Side-chain edits in a nanobody designed against HTRA4

The target is the IGFBP N-terminal domain of human serine protease HTRA4: TQPSCPAVCQPTRCPALPTCALGTTPVFDLCRCCRVCPAAEREVCGGAQGQPCAPGLQCLQPLRPGFPSTCGCP

The starting binder is a nanobody (VHH): QVQLQESGGGLVQPGGSLRLSCAASGFIISETQNYWVRQAPEKGLEWVSTINAYGTGIYYKDSVKGRFTVSRDNAKNTLYLQMNSLKPEDAAQYYCAKADDDGGYNYIDGDSRGQGTQVTVSS

In silico complex, binder last:
């Protein structure tokens, strides 16, 4: 579940957007608050920050307990 | 060939600090996904933190958030883990790793890692 989205976004508090990996563009996080670089295959996604995956990937449940979700093909 | 070598472990008191280093060779550390895991005696491997490729994101296990910081020195091709406010439950063998194309989504299997460095917290 993702219970930690703020009720009101404060875009001025969003982190500075880094240069995204070649061929990718910024997207909104899962709370639709800040623009972030999308995560690539095998990269960490989800969590309290709402890290989105690049188009075509889903944020998969971890196979090992206690490890983070990562992006992969459905 | 890909190699990773951890160093900087040691004995500290609760509340103390250590900085671990992970010297990389055979690849450019700033262009890869790298992560720290740890293993205490009689426990399985535990994920600690991940830095995504090109520094696009850094993620921490909830219990270390605010106490541990990952950074890189690209000129030295080295990954660091700054550990502050250490607790007895942080004592473990710490490993740094590089995500490889042959690895799965379960971390560790198929990924390159070093031999580890021991962190001991006395209390």
């Amino acid at each position: 579940t993702q219970p930690s989205c703020p009720a009101v976004c404060q875009p001025t508090r969003c982190p500075a957007l880094p240069t995204c990996a070649l061929g990718t563009t910024p997207v909104f996080d899962l709370c639709r608050c800040c623009r972030v670089c999308p995560a690539a295959e095998r990269e960490v996604c989800g969590g309290a920050q709402g890290q989105p995956c690049a188009p075509g990937l889903q944020c998969l449940q971890p196979l090992r307990p206690g490890f983070p979700s990562t992006c992969g093909c459905p | 060939q890909v190699q990773l070598q951890e160093s900087g472990g040691g004995l500290v008191q609760p509340g103390g600090s250590l900085r671990l280093s992970c010297a990389a060779s055979g690849f450019i550390i700033s262009e890869t996904q790298n992560y720290w895991v740890r293993q205490a005696p009689e426990k399985g491997l535990e994920w600690v933190s991940t830095i995504n490729a090109y520094g696009t994101g850094i993620y921490y296990k909830d219990s270390v958030k605010g106490r541990f910081t990952v950074s890189r020195d690209n000129a030295k091709n080295t990954l660091y883990l700054q550990m502050n406010s250490l607790k007895p439950e942080d004592a473990a063998q710490y490993y740094c790793a590089k995500a490889d194309d042959d690895g799965g989504y379960n971390y560790i299997d198929g990924d390159s890692r070093g031999q580890g460095t021991q962190v001991t917290v006395s209390s």

Residues are numbered sequentially along each chain, not by an antibody scheme. Nothing here is measured: all structures and effects on binding are a model's predictions.

The starting site centres on target R42, E43 and V44, which place opposite charges beside a small hydrophobic side chain. The binder meets them with Q33 in CDR1, with T50, N52, A53 and Y59 in CDR2, and with D100 and Y105 in CDR3. A second, largely nonpolar patch, target L63, R64, F67 and P68, lies against CDR3 and framework residues V37 and W47. Each step edits the parent, the best design so far, and is compared with it.

Step 1. D101E, G103D and N106G alter CDR3. In the parent, D101 has no stable target contact, G103 grazes target R42 and N106 rests on target L63. The predicted effect is negative, and the parent stays. No reliable pose emerges, so new contacts cannot be assigned. Removing the side chain beside target L63 may contribute, as may replacing a flexible glycine with an acid.

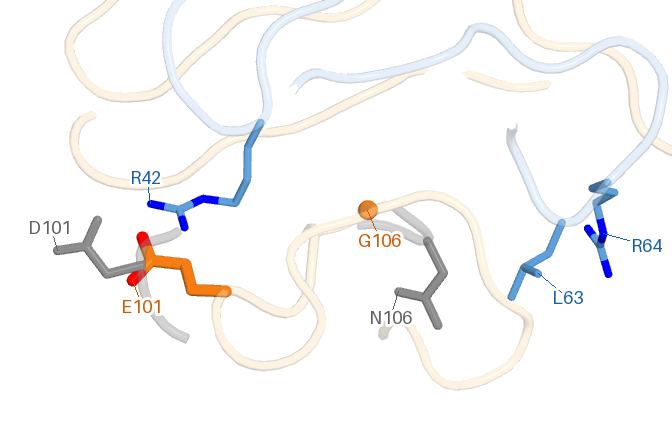
N106G and D101E near target R42, L63 and R64, with old side chains in gray, new ones in orange and target residues in blue. The close-ups each come from a single predicted structure, whose polar contacts are dashed; the text follows the consensus of the predictions, so the two can differ.

Step 2. N52R is paired with Y105W. In CDR2, N52 touches target E43 and hydrogen-bonds to the backbone of target V44, while Y105 hydrogen-bonds to target E41 and lies against target R42, L60 and G72. The predicted effect is neutral, and neither edit is kept. In a shifted pose, R52 forms a salt bridge with target E43 and bonds to the backbone of target C37 and P38, and W105 moves to target P62 and L63. The lost tyrosine contacts and a lost bond from D100 to target R42 may offset these gains.

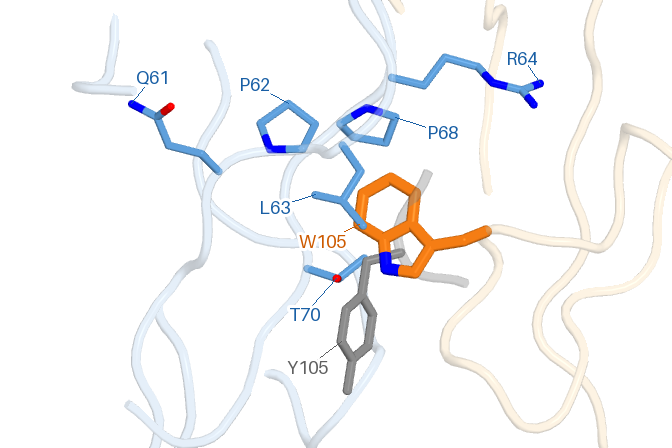
Y105W near target P62, L63 and R64, with the parent overlaid on the new pose.

Step 3. D101E and G103D are tried without N106G, at positions whose only contact is a light one from G103 to target R42. The pair has a negative predicted effect and is dropped. E101 now leans on target R42, but the pose shifts, and hydrogen bonds to target E41, R42 and Q51 give way to new ones with target E43. D103 finds no steady partner and may disturb an already acidic loop.

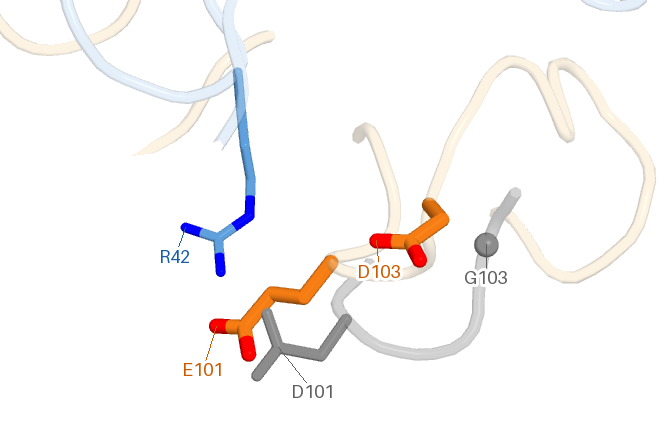
D101E and G103D beside target R42, with the parent overlaid on the new pose.

Step 4. Q33R, G104E and Y105T come together. Q33 hydrogen-bonds to the backbone of target R42 and touches target E43, G104 brushes target R42, and Y105 covers target E41, R42, L60 and G72. The predicted effect is negative, so the parent stands. The binder cannot be placed with confidence. Arginine may fit poorly where glutamine meets the target backbone, and threonine cannot span the tyrosine's surface, but these causes are not separated.

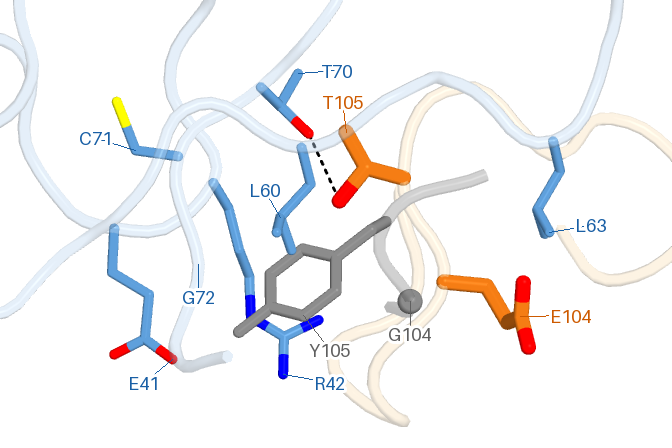
Y105T and G104E near target E41, R42, L60 and G72.

Step 5. G103D is combined with I108Y in CDR3. G103 lies at the edge of target R42, and I108 sits against target R64 and F67. With a negative predicted effect, both edits are discarded. The pose is too uncertain to read. G103D is common to three unfavorable variants, which casts suspicion on the aspartate without isolating it.

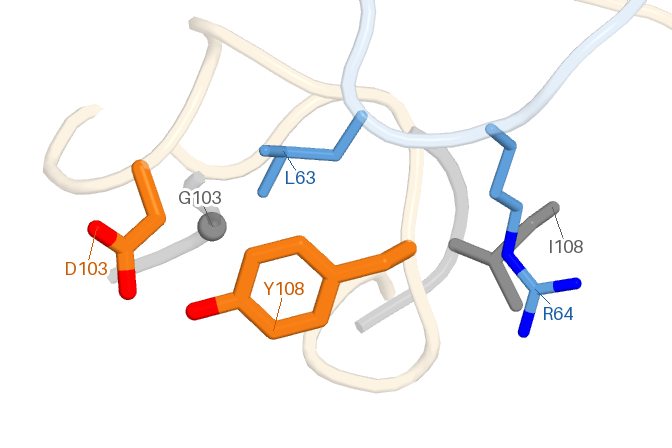
I108Y and G103D with target L63 and R64, the parent overlaid on the new pose.

Step 6. T56Y and Y59V change CDR2, and G103Y changes CDR3. T56 skims target C37 and E43, Y59 contacts target V44 and hydrogen-bonds to target Q51, and G103 grazes target R42. The prediction is essentially unchanged, and the parent remains. Y56 reaches target P15, V36 and the C37 backbone, V59 touches target V44 and P68, and Y103 stays peripheral. Valine cannot make the bond to target Q51, and framework V37 leaves target F67, so gains and losses plausibly cancel.

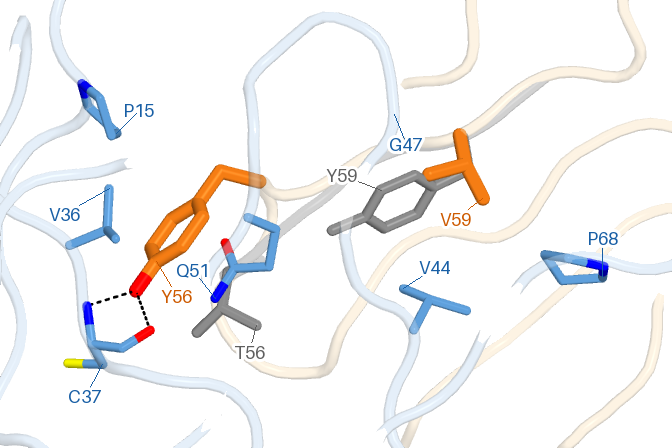
Y59V and T56Y among target P15, V36, C37, V44, Q51 and P68, with the parent overlaid on the new pose.

Step 7. N52K alone replaces the asparagine that touches target E43 and bonds to the backbone of target V44. Its predicted effect is negative, and N52 is retained. No dependable pose results. A positive charge near target E43 is apparently not enough. Arginine, tolerated here alongside Y105W, can donate hydrogen bonds over a broader surface, which may let it compensate where lysine does not.

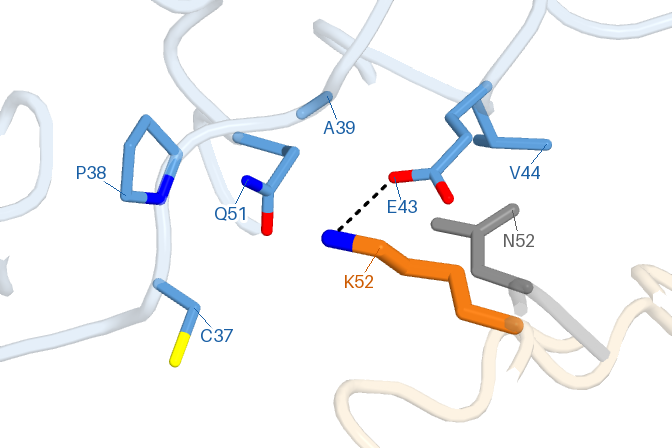
N52K near target C37, P38, A39, E43 and V44.

Step 8. Y54G in CDR2 and G104E in CDR3 replace residues in marginal contact with target A21 and R42, respectively. The predicted effect is neutral, and the edits are not carried forward. G54 lies loosely by target T19, C20 and A21, and the E104 backbone hydrogen-bonds to target R42. The ring of Y54 does little in this parent, which may be why its removal is tolerated.

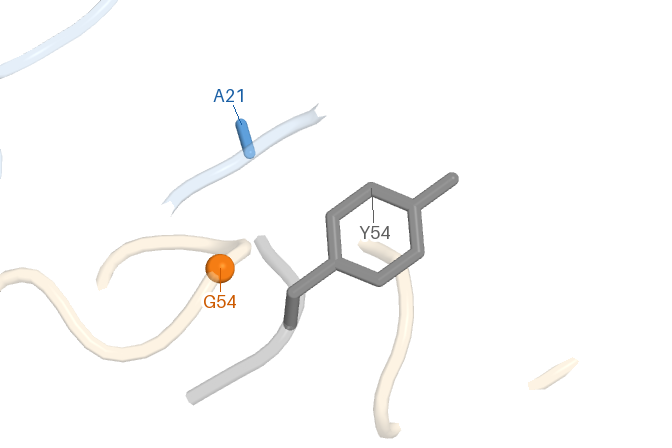
Y54G beside target A21.

Step 9. Q33K exchanges the neutral amide that bonds to the backbone of target R42, and rests on target E43, for a charged amine. The predicted effect is negative; the parent keeps Q33. There is no trustworthy pose to inspect. Glutamine can both donate and accept hydrogen bonds, whereas lysine only donates and would bring a like charge close to target R42, so it probably suits this spot less well.

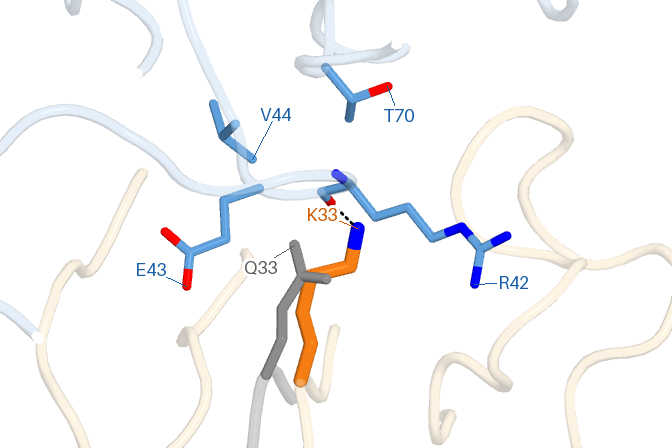
Q33K near target R42, E43, V44 and T70.

Step 10. A53R and T56S both fall in CDR2. A53 bonds to target E43 through its own backbone, and T56 lightly touches target C37 and E43. The predicted effect is positive, and this design becomes the parent. R53 forms a salt bridge with target E43, while S56 only grazes target Q49. Y54 now meets target C20 and the A21 backbone, and Q33 bonds to the backbone of target V44, although bonds to target E41 and Q51 are lost. The charge pair and the newly seated tyrosine are likely contributors, but neither edit is tested alone.

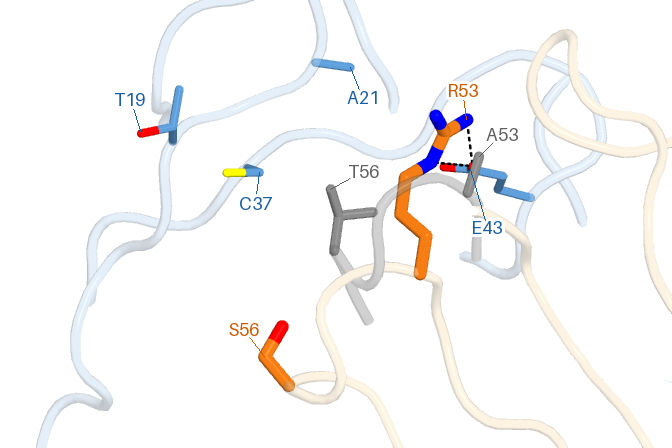
A53R and T56S near target T19, A21, C37 and E43.

Step 11. Q33E and R53Y change two partners of target E43. Q33 lies against it while bonding to the backbone of target V44, and R53 supplies the salt bridge. The predicted effect is strongly negative, and the parent is unchanged. The model finds no convincing pose. Together the edits remove a positive charge and add a negative one beside target E43, plausibly turning attraction into repulsion.

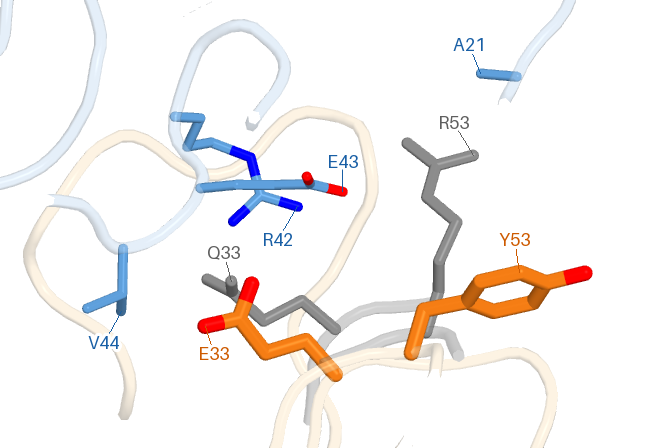
Q33E and R53Y near target A21, R42, E43 and V44.

Step 12. I58K in CDR2 joins D101E and G104P in CDR3. The I58 backbone bonds to target Q49, D101 has no lasting contact, and G104 brushes target R42. A slightly positive predicted effect makes this the new parent. K58 keeps the backbone bond, E101 adds one from its backbone to target R42, and P104 remains in light contact. The added bond, or a loop stiffened by proline, could explain the small gain. That D101E is accepted here also points toward G103D as the liability in step 3, though the parent differs.

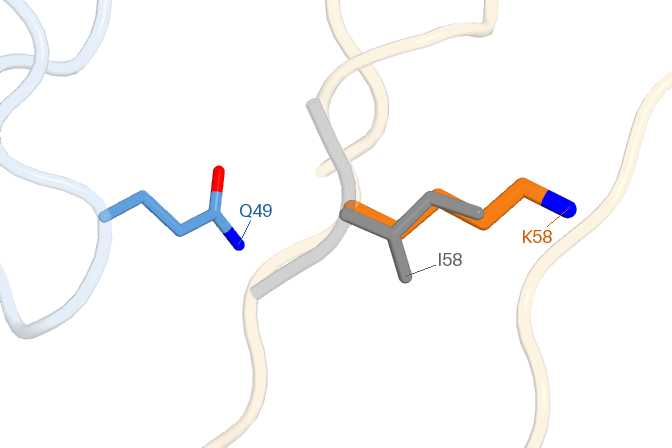
I58K beside target Q49.

Step 13. Y54G is now made alone, in a parent whose Y54 lies against target P18, C20 and C37 and hydrogen-bonds to the backbone of target A21. The predicted effect is negative, so the tyrosine stays. G54 makes no stable contact, and the bonds from Q33 to target V44 and from K58 to target Q49 disappear, despite new contacts from N52 and R53. The contrast with step 8 suggests that the ring matters once it is seated on this nonpolar surface.

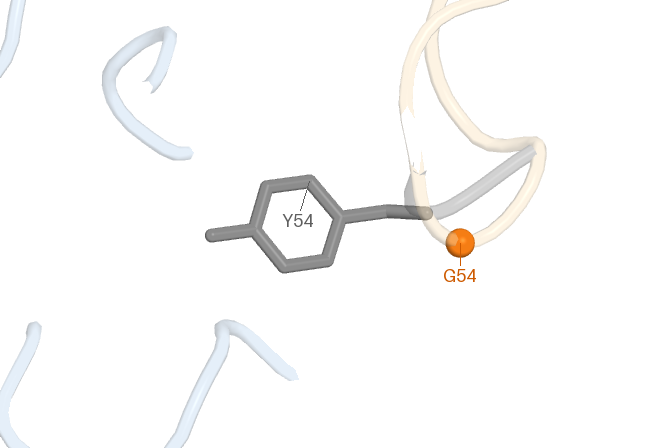
Y54G with the parent overlaid on the new pose and no target residue close enough to draw.

Step 14. G57S in CDR2 and A99D in CDR3 enlarge two small residues. G57 just reaches target Q49, and A99 has no steady contact. The predicted effect is slightly positive, and both edits pass into the parent. S57 sits at the fringe of target Q49 and Q51, and D99 at the fringe of target R42 and E43. Such faint contacts do not explain the gain.

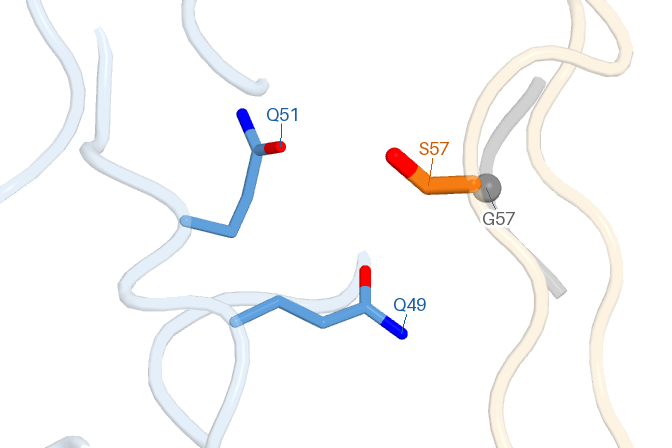
G57S near target Q49 and Q51.

Step 15. S56V and K58S alter CDR2, where S56 grazes target P18 and the K58 backbone bonds to target Q49. The predicted effect is negligible, and the parent is kept. V56 settles against target P18, S58 preserves the bond, and Y59 regains its bond to target Q51, all without net benefit. Isoleucine, lysine and serine each support the contact at position 58, as expected for a bond made by the main chain.

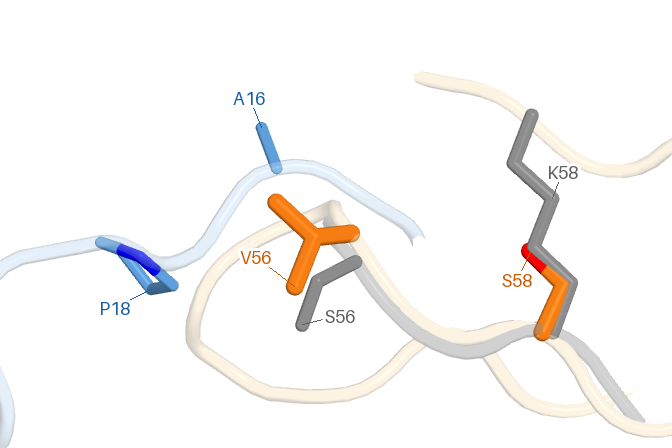
S56V and K58S with target A16 and P18.

Step 16. Q33M is paired with D100Y. Q33 touches target E43 and bonds to the backbone of target R42 and V44, while D100 only skims target R42. The predicted effect is negative, and neither edit survives. M33 rests on target E43 and V44, and Y100 on target F67 and T70. The pose shifts, breaking the salt bridge from D109 to target R64 and the bond from E101 to target R42. Methionine's inability to replace the amide's hydrogen bonds may be responsible, as may the bulk of Y100.

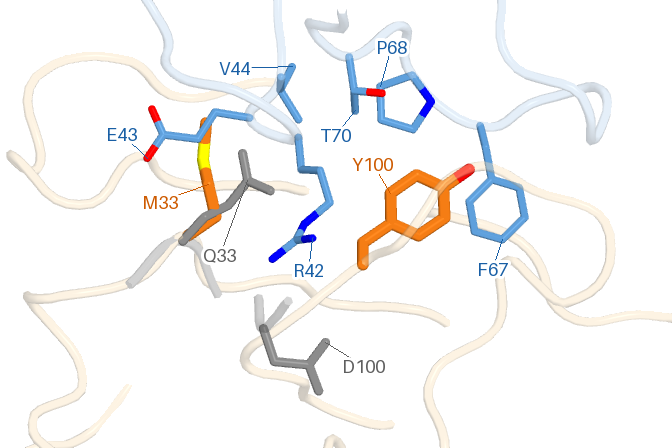
Q33M and D100Y near target R42, E43, V44, F67 and T70.

Step 17. D100W, Y105T and I108W redistribute the large side chains of CDR3. Y105 lies on target L63, while D100 and I108 make glancing contact with target R42 and R64, respectively. The combined predicted effect is neutral, leaving the parent in place. W108 rests against target F67, T105 scarcely reaches target L63 and R64, and W100 remains marginal. Packing gained at position 108 may balance that lost at 105.

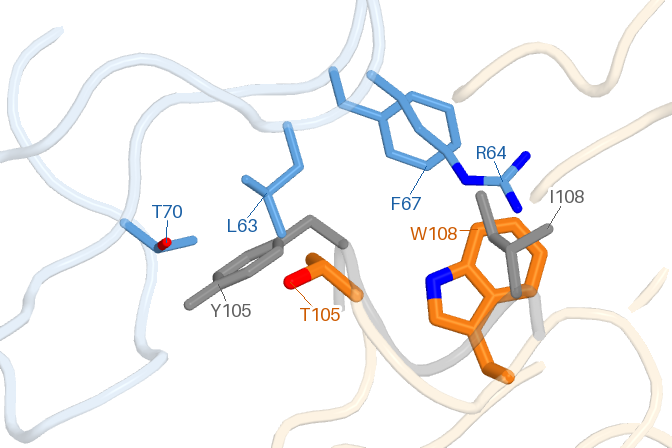
Y105T and I108W near target L63, R64, F67 and T70.

Step 18. N34T changes a CDR1 residue that adjoins Q33 and has no stable target contact. The predicted effect is positive, and the edit is kept. T34 makes no steady contact either, although S56 now rests on target P18. Direct contacts do not explain the result; the branched threonine may favor a loop shape that better presents its neighbors.

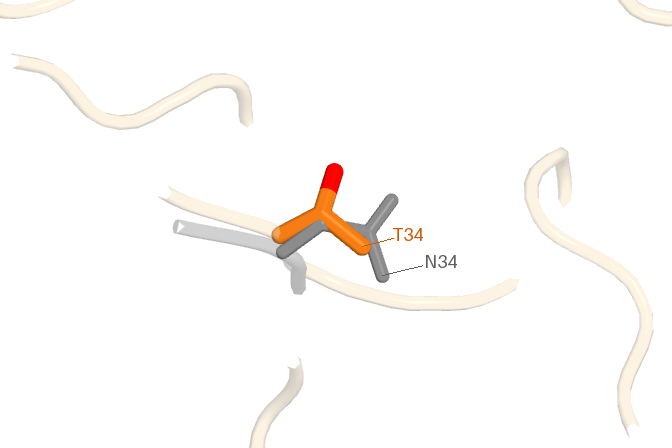
N34T, with no target residue close enough to draw.

The best design comes from step 18 and carries N34T, A53R, T56S, G57S, I58K, A99D, D101E and G104P. Relative to the start, the predicted effect is strongly positive, although confidence in the modelled interface is only moderate.

Its sequence is: QVQLQESGGGLVQPGGSLRLSCAASGFIISETQTYWVRQAPEKGLEWVSTINRYGSSKYYKDSVKGRFTVSRDNAKNTLYLQMNSLKPEDAAQYYCAKDDEDGPYNYIDGDSRGQGTQVTVSS

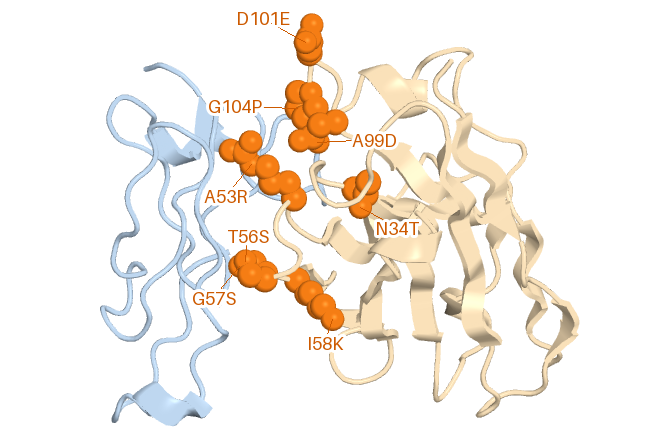
The final complex, with the target in pale blue, the binder in pale orange and side chains that differ from the start as orange spheres.

Against this target, the predictions favor a binder that meets target R42, E43 and V44 with a neutral amide at position 33 for backbone hydrogen bonding and an arginine at 53 for the salt bridge, while T50 and Y59 cover target V44. They also favor tyrosine at 54, its ring against target P18, C20 and C37. Target F67 is enclosed by the nonpolar and aromatic side chains of binder V37, W47, Y105 and I108, and binder D109 pairs with target R64. Threonine is preferred to asparagine at 34, apparently for indirect reasons, while positions 56 and 58 accept varied side chains.

The predictions disfavor lysine at 33 or 52 and removal of the seated Y54. Every variant that replaces Q33 or carries G103D fares worse, although most include other edits, and the largest predicted loss comes from placing an acid at 33 while removing R53. Added charge or bulk tends to bring no predicted gain when it displaces existing contacts without enough in return.